# Computational notebook: an antibody Fv against a DUF6922 domain-containing protein

Target, a bacterial DUF6922 domain-containing protein: MPEKMYALFWEYDPQTLSLDRDRDLIIGRVLSAAGWDGVRWLLSEFGESALTEWILRSRGKNLSPPRLRFWELVLSLPRSRVDEWLSEPGRKIWEERTAS

Starting design, an antibody Fv with heavy chain (H:) and light chain (L:), each numbered sequentially: VH: EVQLVESGGGLVQPGGSLRLSCAASGFDLDFYFLHWVRQAPGKGLEWVASIWSLGDETSYADSVKGRFTISADTSKNTAYLQMNSLRAEDTAVYYCARDIFLKGDIYLHVFFDYWGQGTLVTVSS VL: DIQMTQSPSSLSASVGDRVTITCRASQSISSGSLAWYQQKPGKAPKLLIYSTSNLASGVPSRFSGSRSGTDFTLTISSLQPEDFATYYCQQDSGSFTYTFGQGTKVELK

Here is the predicted structure of the unmutated complex.
């Protein structure tokens, strides 16, 4: 994992994170919070197909509405699926976590 | 239809301040880069500043660091360039431009495909 | 910090001429990072070529781009009256910074 990503993992020692063991944590955090370097790294490291499968499996739960629309564009996610996920009542919990 | 409309240019004295606006329509500023590029009279293009609101990222050319601030109000779909401590060499037409070329190698590099018409800033005593 | 140096700074040519403009990077860059723009007086620039050699939408096939090492080349195979303009290369550093070459003005001879 590039040193540029270490700030996203402030509650860990980033040097102890493994792309194999901590894959879901790393992908989820970088998708939801990374700057441009992180977006480019994620696409280069995992590819569009793996990231698409990851977001479909998670239903975009950890992503803010703008982040989810961004990845819909980048990964060509089904618009109707993203619309469904964004309209779910449970997303208020996610929004409160990211607002503070 | 993607459109970018700059405003706020004018005549200002050296040491003064000016705020430029770039009103975007046809796309959401939330997840595109927005750039300011300037061109002094009779001179070439110079990149000035960029913002990516989604990633909370800004970047500045060395010539303007500490004097200019780029920002965006995504609820108004508008970007801004606050220019302080203006100098004669800041005299230019200021363009705003959208990035992201969605065909081919679209997510790895940034190119300026949509441009506004520009707004003139003149810094003169 | 990557500098882009264009040559020539200006040239004169006739309709039908083959025109070649070079942009040199101060260090190795990827082909994906370089674009060419056309600008006519009083107008905003227009994207012409991206990623070294790909034509932007609506750009005539007489325009082409190539590279050799750190030298990137824009070629107009048969200059047309509407091609008299100033041309700029642009590099995306990958570090969220961007650099233009100083421009090449193509004038009617």
């Amino acid at each position: 994992m590039p040193e540029k990503m270490y700030a996203l993992f402030w509650e860990y020692d980033p040097q102890t994170l493994s792309l194999d063991r901590d894959r879901d944590l790393i992908i989820g955090r970088v998708l939801s919070a990374a700057g441009w370097d992180g977006v480019r790294w994620l696409l280069s490291e995992f590819g569009e197909s793996a990231l698409t499968e990851w977001i479909l499996r998670s239903r975009g739960k950890n992503l803010s509405p703008p982040r989810l629309r961004f990845w819909e564009l980048v990964l060509s996610l089904p618009r109707s699926r993203v619309d469904e996920w964004l309209s779910e009542p449970g997303r208020k919990i996610w929004e409160e976590r990211t607002a503070s | 239809e993607v459109q970018l409309v700059e405003s706020g240019g004018g005549l200002v004295q050296p040491g003064g301040s000016l705020r430029l606006s770039c009103a975007a329509s046809g796309f959401d500023l939330d997840f595109y880069f927005l750039h300011w590029v300037r061109q002094a009279p009779g001179k070439g293009l110079e990149w000035v500043a960029s913002i990516w609101s989604l990633g909370d990222e800004t970047s500045y050319a060395d010539s303007v660091k500490g004097r200019f601030t780029i920002s965006a109000d995504t609820s108004k779909n508008t970007a801004y360039l606050q220019m302080n401590s203006l100098r004669a060499e800041d005299t230019a037409v200021y363009y705003c431009a959208r990035d992201i070329f969605l065909k081919g190698d679209i997510y790895l590099h940034v190119f300026f495909d949509y441009w506004g018409q520009g707004t003139l800033v003149t810094v003169s005593s | 910090d990557i500098q882009m140096t264009q040559s020539p700074s200006s040239l004169s040519a006739s309709v039908g001429d083959r025109v070649t403009i070079t942009c040199r990077a101060s260090q190795s860059i990827s082909s994906g990072s370089l674009a060419w723009y056309q600008q006519k007086p009083g107008k905003a620039p227009k994207l012409l070529i991206y990623s070294t050699s790909n034509l932007a939408s609506g750009v005539p096939s007489r325009f082409s781009g190539s590279r050799s090492g750190t030298d990137f080349t824009l070629t107009i195979s048969s200059l047309q009256p509407e091609d008299f303009a100033t041309y700029y290369c642009q590099q995306d550093s990958g570090s969220f910074t961007y650099t233009f070459g100083q421009g090449t003005k193509v004038e009617l001879k």

Every structure and every binding outcome below was computed from modeled complexes of the two partners; nothing was measured.

## Round 1: H:Glu57→Lys

The edit was H:Glu57→Lys, in CDR-H2 of the starting design, which served as the first template. Glu57 packed against target Gly35, and its side chain hydrogen-bonded to the backbone of target Trp36. The lysine variant was predicted to diminish binding severely, and the template stayed. The model could not place the variant reliably, so no new contacts can be described. The reversed charge was a likely cause.

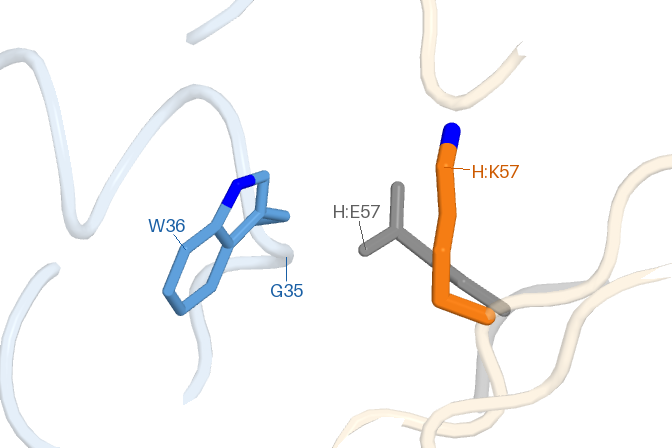
H:Glu57→Lys near target Gly35 and Trp36, with the variant laid onto the earlier design's pose; the old side chain is gray, the new one orange and the target blue. Each close-up shows one of several predicted models, with close polar atoms joined by dashes; the discussion ignores those that don't recur across predictions.

## Round 2: H:Phe31→Glu + L:Gly94→Ala

This round paired H:Phe31→Glu in CDR-H1 with L:Gly94→Ala in CDR-L3. Phe31 packed on target Arg69, Phe70 and Leu73, while the backbone of Gly94 hydrogen-bonded to target Arg40. Against the template, the pair was expected to be a weaker binder and was set aside. Ala94 kept its backbone bond. Glu31 still met Arg69 but lost Phe70 and Leu73, even as H:Leu108 gained contacts with target Trp36, Leu43 and Val74. A charged side chain probably suited the greasy Phe70 and Leu73 poorly, though the two edits were not separated.

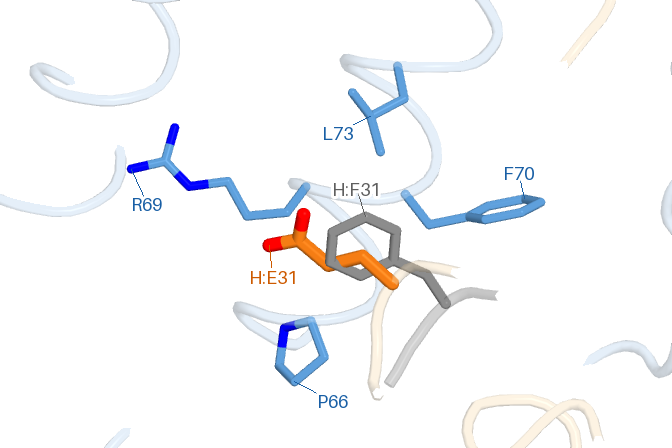
H:Phe31→Glu, with target Pro66, Arg69, Phe70 and Leu73.

## Round 3: H:Tyr107→Phe + H:Val110→Leu

Both edits, H:Tyr107→Phe and H:Val110→Leu, fell in CDR-H3. Tyr107 packed on target Leu43 and Val74 and used its side chain to hydrogen-bond to the backbone of Val74. Val110 packed on target Trp36. Predicted binding was essentially level with the template, which was kept. Leu110 held the Trp36 contact, but Phe107 was left with only a marginal touch on target Arg40. Phenylalanine lacks tyrosine's hydroxyl, which fits the lost hydrogen bond; that loss was either unimportant or offset by the partner edit.

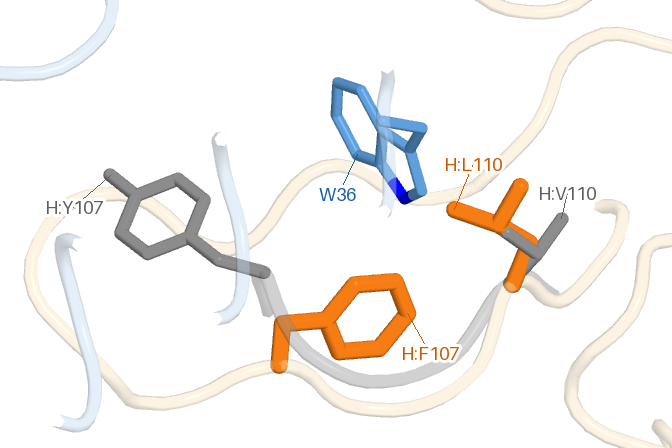
H:Tyr107→Phe and H:Val110→Leu near target Trp36, with the old binder laid onto the new pose.

## Round 4: H:Leu54→Met + H:Glu57→Trp

Two CDR-H2 edits were combined, H:Leu54→Met and H:Glu57→Trp. Leu54 packed on target Pro66, Arg67 and Phe70, and its backbone hydrogen-bonded to Arg67. Glu57 had the Gly35 and Trp36 contacts described in round 1. The double variant was expected to be a far weaker binder than the template, which remained in place. Again no trustworthy placement emerged, so neither edit's contacts could be read. Tryptophan is bulky and lacks glutamate's charge, a plausible problem, but methionine's share is unknown.

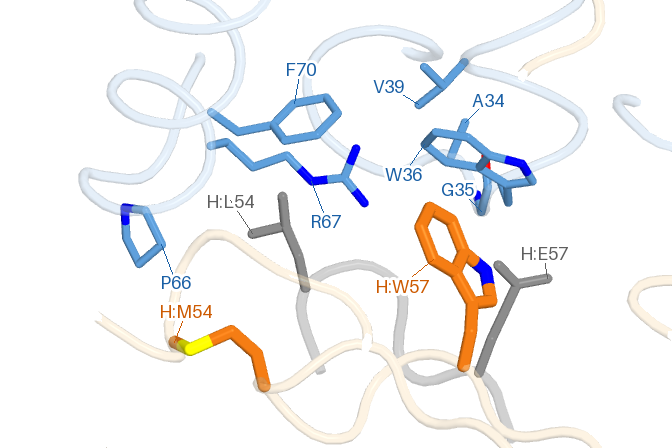
H:Glu57→Trp and H:Leu54→Met, with target residues including Gly35, Trp36, Pro66, Arg67 and Phe70; the variant is laid onto the earlier design's pose.

## Round 5: H:Phe31→Leu

H:Phe31→Leu was tried alone at the CDR-H1 position that packed on target Arg69, Phe70 and Leu73. It was predicted to boost binding over the template and became the new template. Leu31 kept Arg69 and Phe70 but gave up Leu73. The contact list, being shorter, does not explain the gain; it shows only that a smaller, non-aromatic greasy side chain was acceptable here.

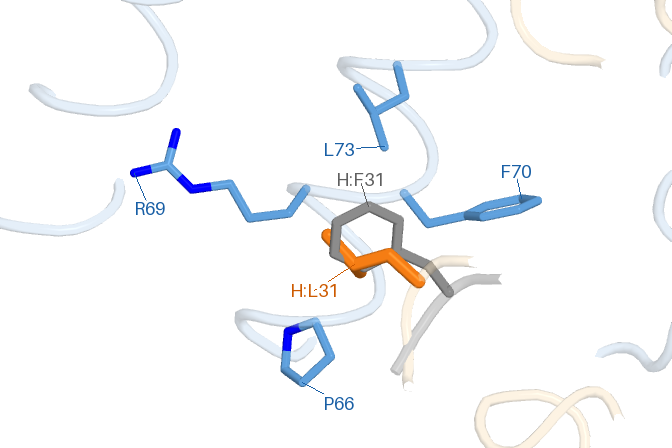
H:Phe31→Leu, with target Pro66, Arg69, Phe70 and Leu73.

## Round 6: H:Phe33→Leu + H:Tyr107→Gly

The edits were H:Phe33→Leu in CDR-H1 and H:Tyr107→Gly in CDR-H3. Phe33 packed on target Trp36; in this template Tyr107 packed only on target Leu43. Together they were expected to make a stronger binder, and the pair was carried forward as the template. Leu33 retained Trp36, Gly107 merely grazed target Ser44, and L:Phe96 newly packed on Trp36. That added aromatic contact may have helped, but the credit cannot be divided between the edits.

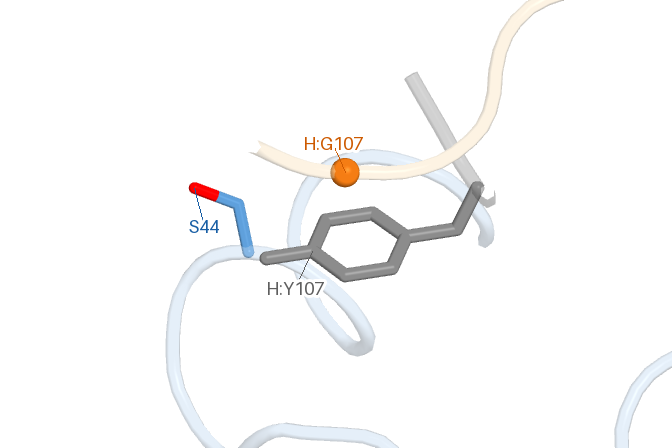
H:Tyr107→Gly near target Ser44, with the old binder laid onto the new pose.

## Round 7: H:Lys103→Arg + L:Phe96→Val

H:Lys103→Arg in CDR-H3 was joined to L:Phe96→Val in CDR-L3. Lys103 packed on target Glu48, formed a salt bridge with it, and hydrogen-bonded through its side chain to the backbone of target Val74. Phe96 packed on target Trp36. Predicted binding hardly moved, so the template was retained. Arg103 preserved all of Lys103's contacts and added a hydrogen bond to target Ser76; Val96 still packed on Trp36, though H:Glu57 no longer did. Keeping the positive charge opposite Glu48 probably explains why the first edit was tolerated.

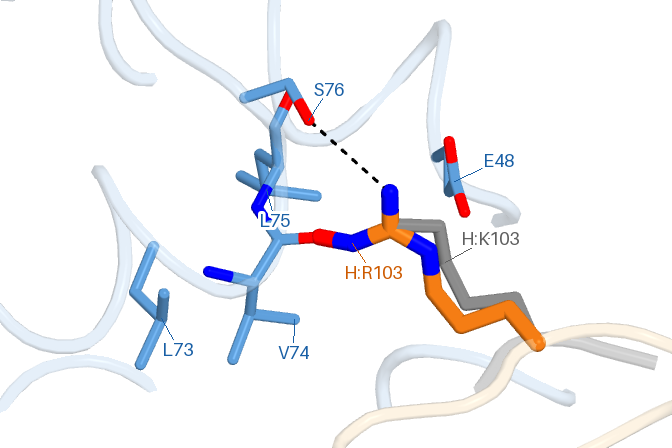
H:Lys103→Arg, with target Glu48, Leu73, Val74, Leu75 and Ser76.

## Round 8: H:Glu57→Asp

The single edit H:Glu57→Asp returned to CDR-H2. Glu57 now packed on target Gly35 and Trp36 and kept its side-chain hydrogen bond to the Trp36 backbone. The variant was predicted to bind about as well as the template, which did not change. Asp57 held Gly35 and the hydrogen bond but lost its packing on Trp36, while H:Trp52 gained contact with target Arg67. Aspartate is shorter but carries the same charge, which likely preserved the key interaction.

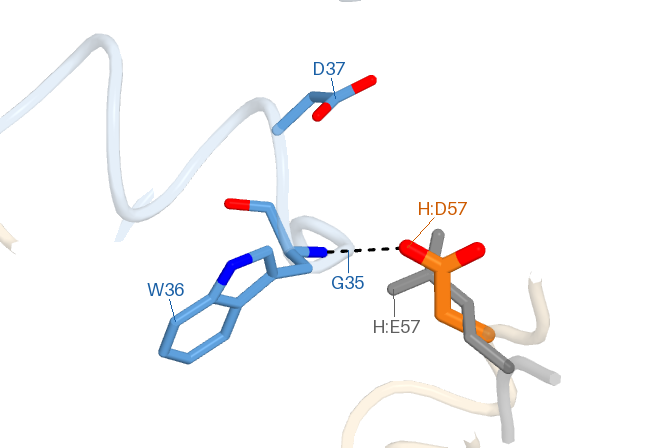
H:Glu57→Asp, with target Gly35, Trp36 and Asp37.

## Round 9: H:Leu31→Val + H:Leu108→Ser

H:Leu31→Val in CDR-H1 was combined with H:Leu108→Ser in CDR-H3. Leu31 packed on target Arg69 and Phe70. Leu108 packed on target Trp36 and Leu43, and its backbone hydrogen-bonded to target Arg40. The pair was predicted to diminish binding relative to the template, so neither edit was kept. Val31 reached only Phe70, and Ser108 made no lasting contact, despite a new backbone hydrogen bond from H:Gly104 to target Glu48. Serine's small, polar side chain was a poor substitute for leucine's greasy one, a likely contributor.

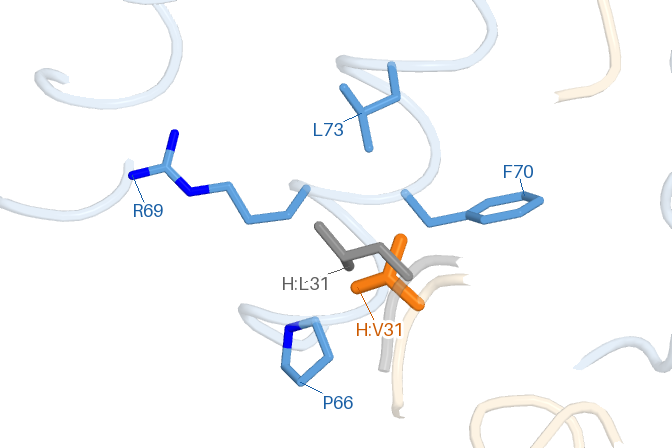
H:Leu31→Val, with target Pro66, Arg69, Phe70 and Leu73.

## Round 10: H:Glu57→Leu + H:Leu108→Ser

Here H:Glu57→Leu in CDR-H2 accompanied H:Leu108→Ser in CDR-H3. Glu57 packed on target Gly35 and Trp36 and hydrogen-bonded to the Trp36 backbone; Leu108 had the contacts listed in round 9. The combination was expected to be a much weaker binder than the template and was dropped. The complex could not be modeled with confidence, leaving the new contacts unknown. Leucine cannot replace glutamate's charge or side-chain hydrogen bond, which probably mattered, alongside whatever Ser108 cost.

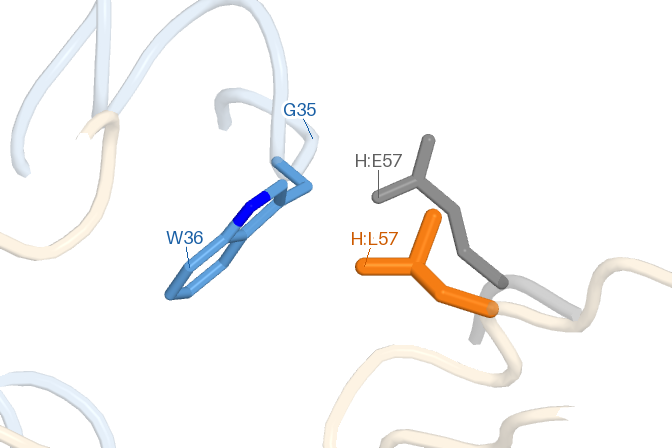
H:Glu57→Leu near target Gly35 and Trp36, with the variant laid onto the earlier design's pose.

## Round 11: H:Leu31→Thr + H:Tyr32→Trp

Neighboring CDR-H1 residues changed together: H:Leu31→Thr and H:Tyr32→Trp. Leu31 packed on target Arg69 and Phe70, and Tyr32 on target Leu73. Set against the template, this variant was expected to be a weaker binder, and the template held. Thr31 kept Phe70 but lost Arg69; Trp32 still packed on Leu73. Threonine is smaller and more polar than leucine, a possible reason, though tryptophan's effect was not isolated.

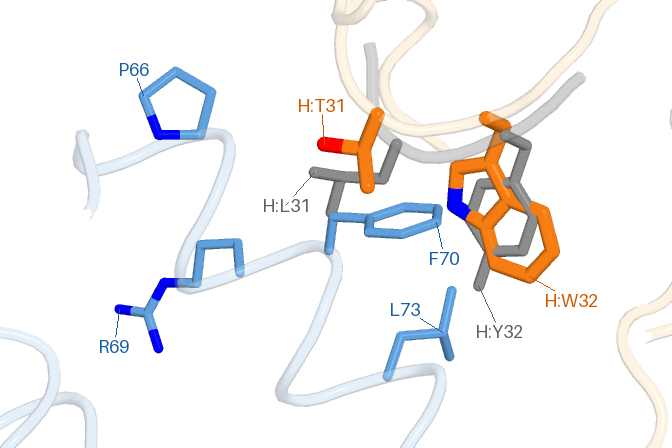
H:Leu31→Thr and H:Tyr32→Trp, with target Pro66, Arg69, Phe70 and Leu73.

## Round 12: H:Glu57→Asp + L:Ser93→Tyr

H:Glu57→Asp appeared again, now with L:Ser93→Tyr in CDR-L3. Glu57 had the same Gly35 and Trp36 contacts as in round 8, while Ser93 had no steady contact with the target. The pair was predicted to boost binding and became the template. Asp57 behaved as before, and Tyr93 only brushed target Arg40. Nearby, L:Asp92 exchanged a salt bridge with Arg40 for a backbone hydrogen bond to it, and L:Ser95 hydrogen-bonded to target Lys4. Since Asp57 alone had changed little, Tyr93 or the combination probably mattered, perhaps through these neighbors.

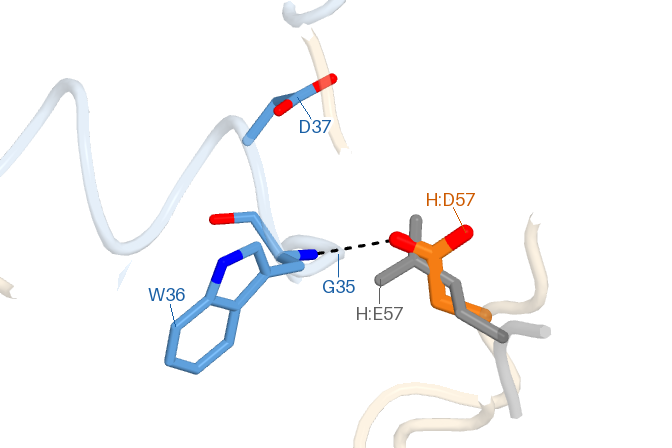
H:Glu57→Asp, with target Gly35, Trp36 and Asp37.

## Round 13: L:Gly94→Gln

L:Gly94→Gln was tested alone in CDR-L3, where Gly94 made only slight contact with target Arg40. No meaningful change in binding was predicted, and the template stood. Gln94 touched Arg40 just as lightly. Two neighboring hydrogen bonds disappeared, from L:Ser95 to target Lys4 and from the backbone of L:Phe96 to target Asp37. The contacts do not show why those losses carried so little predicted cost.

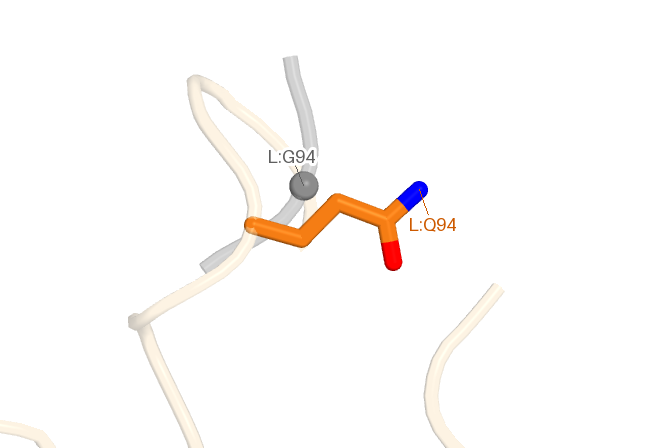
L:Gly94→Gln, with no target residue close enough to be drawn.

## Round 14: H:Leu33→Ser + H:Leu54→Ser

Two leucines were replaced, H:Leu33→Ser in CDR-H1 and H:Leu54→Ser in CDR-H2. Leu33 packed on target Trp36, and Leu54 on target Pro66, Arg67 and Phe70. A severe drop in binding was predicted against the template, which was left unchanged. No dependable pose was available for either serine. Losing two greasy side chains from a largely nonpolar surface was a likely cause, but their separate costs are unknown.

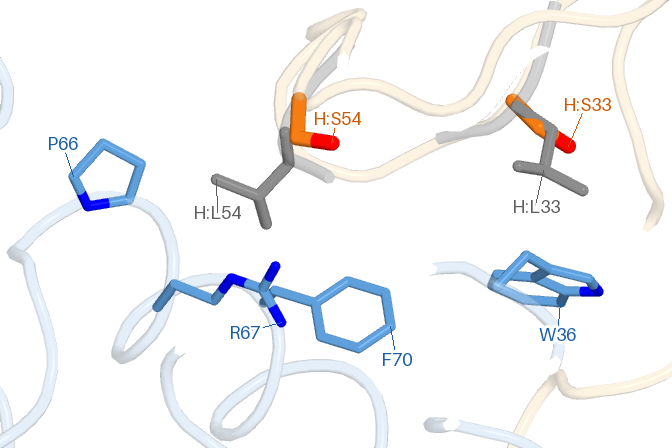
H:Leu54→Ser and H:Leu33→Ser, with target Trp36, Pro66, Arg67 and Phe70; the variant is laid onto the earlier design's pose.

## Round 15: H:Asp57→His + L:Phe96→Val

H:Asp57→His in CDR-H2 was paired with L:Phe96→Val in CDR-L3. Asp57 packed on target Gly35 and hydrogen-bonded through its side chain to the Trp36 backbone. Phe96 packed on Trp36, and its backbone hydrogen-bonded to target Asp37. The double variant was expected to be a weaker binder than the template and went no further. His57 packed on Trp36 without the hydrogen bond, Val96 scarcely met Asp37, and L:Ser95 lost Lys4. Loss of the acidic side chain probably contributed, but the edits were not separated.

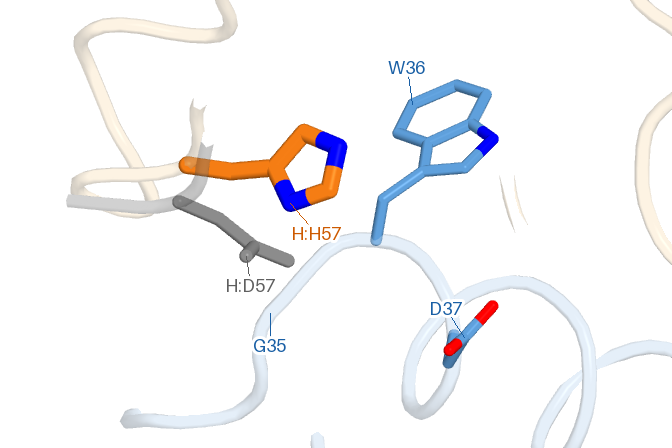
H:Asp57→His, with target Gly35, Trp36 and Asp37.

## Round 16: H:Leu54→Tyr

The lone edit H:Leu54→Tyr replaced the CDR-H2 leucine that packed on target Pro66, Arg67 and Phe70. It was predicted to diminish binding, so the template kept its leucine. Tyr54 packed only on Pro66. Its larger, partly polar side chain apparently fitted this patch less well.

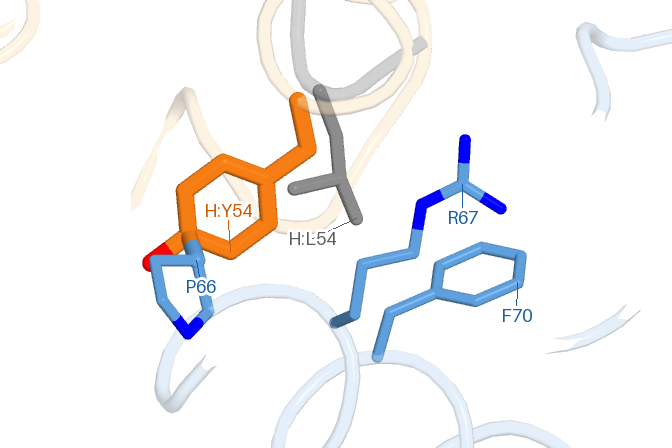
H:Leu54→Tyr, with target Pro66, Arg67 and Phe70.

## Round 17: H:Tyr32→Asp + L:Tyr98→Asp

Aspartate entered both chains through H:Tyr32→Asp in CDR-H1 and L:Tyr98→Asp in CDR-L3. Tyr32 packed on target Leu73; Tyr98 made slight contact with target Trp36. Compared with the template, the variant was expected to be a drastically weaker binder and was rejected. Neither aspartate held a steady target contact, and the backbone hydrogen bonds from L:Asp92 to Arg40 and L:Phe96 to Asp37 vanished. A charged side chain was probably a poor match for Leu73, though the round does not separate the two costs.

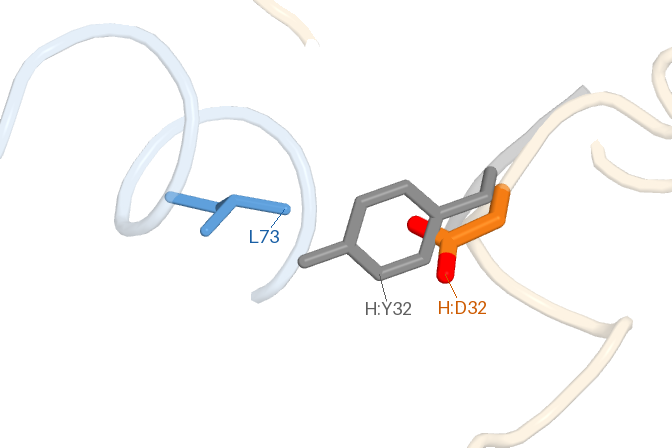
H:Tyr32→Asp near target Leu73.

## Round 18: H:Lys103→Tyr

H:Lys103→Tyr changed the CDR-H3 residue that, in this template, packed on target Glu48. Predicted binding was about even with the template, which was not replaced. Tyr103 packed on Glu48 and target Leu43, and its side chain hydrogen-bonded to the Leu43 backbone; H:Phe101 also gained contact with target Val74. These new contacts may have offset the loss of lysine's positive charge.

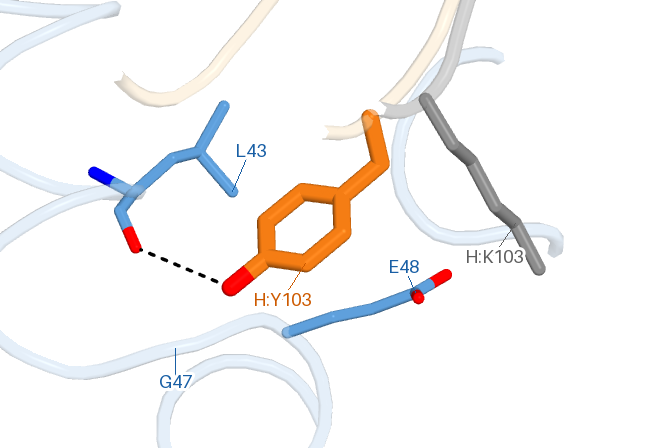
H:Lys103→Tyr, with target Leu43, Gly47 and Glu48.

## The resulting design

The best design was the round 12 variant, predicted to be a far stronger binder than the start. It carried H:Phe31→Leu, H:Phe33→Leu, H:Glu57→Asp, H:Tyr107→Gly and L:Ser93→Tyr.

Final design: VH: EVQLVESGGGLVQPGGSLRLSCAASGFDLDLYLLHWVRQAPGKGLEWVASIWSLGDDTSYADSVKGRFTISADTSKNTAYLQMNSLRAEDTAVYYCARDIFLKGDIGLHVFFDYWGQGTLVTVSS VL: DIQMTQSPSSLSASVGDRVTITCRASQSISSGSLAWYQQKPGKAPKLLIYSTSNLASGVPSRFSGSRSGTDFTLTISSLQPEDFATYYCQQDYGSFTYTFGQGTKVELK

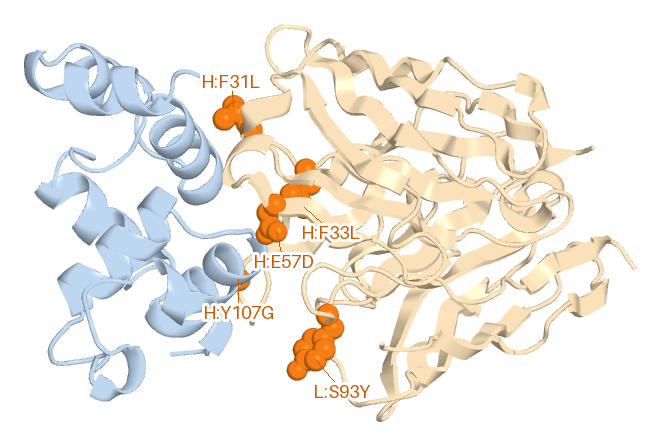
The whole final complex, with the target pale blue, the binder pale orange and the side chains that differ from the start shown as orange spheres.

## What this target wants from a binder

The predictions favored a mostly greasy heavy-chain surface around target Trp36 and Phe70, anchored by an acidic side chain at H:57. Glutamate and aspartate served about equally there, and both hydrogen-bonded to the Trp36 backbone. Lysine alone was strongly disfavored; tryptophan, leucine and histidine also fared badly, but only alongside other edits.

At H:31, leucine was favored over phenylalanine. Glutamate, valine and threonine appeared only in weaker pairs, so their individual costs remain uncertain. At H:54, leucine covered Pro66, Arg67 and Phe70 better than tyrosine; methionine and serine were never tested alone. Leucine at H:33 suited Trp36, and the paired serine result advises caution about polar replacements. H:Leu108 also appeared worth keeping, since both pairs containing serine there did poorly. H:Trp52 had broad contacts across this surface but was never varied.

H:Tyr32 packed on Leu73; the pair that put aspartate there did very badly, and the pair with tryptophan was also weaker. H:103 was more forgiving: tyrosine was neutral alone, as was arginine in a pair. H:107 did not need a large side chain, since glycine was part of an improved pair.

On the light chain, tyrosine at L:93 was favored together with H:Asp57, while L:94 tolerated glutamine. L:Phe96 offered contact with Trp36, but valine gave mixed results in pairs. The safest reading is to keep the acid at H:57 and the leucines facing Trp36 and Phe70, and to avoid placing charged or small polar side chains on that greasy surface.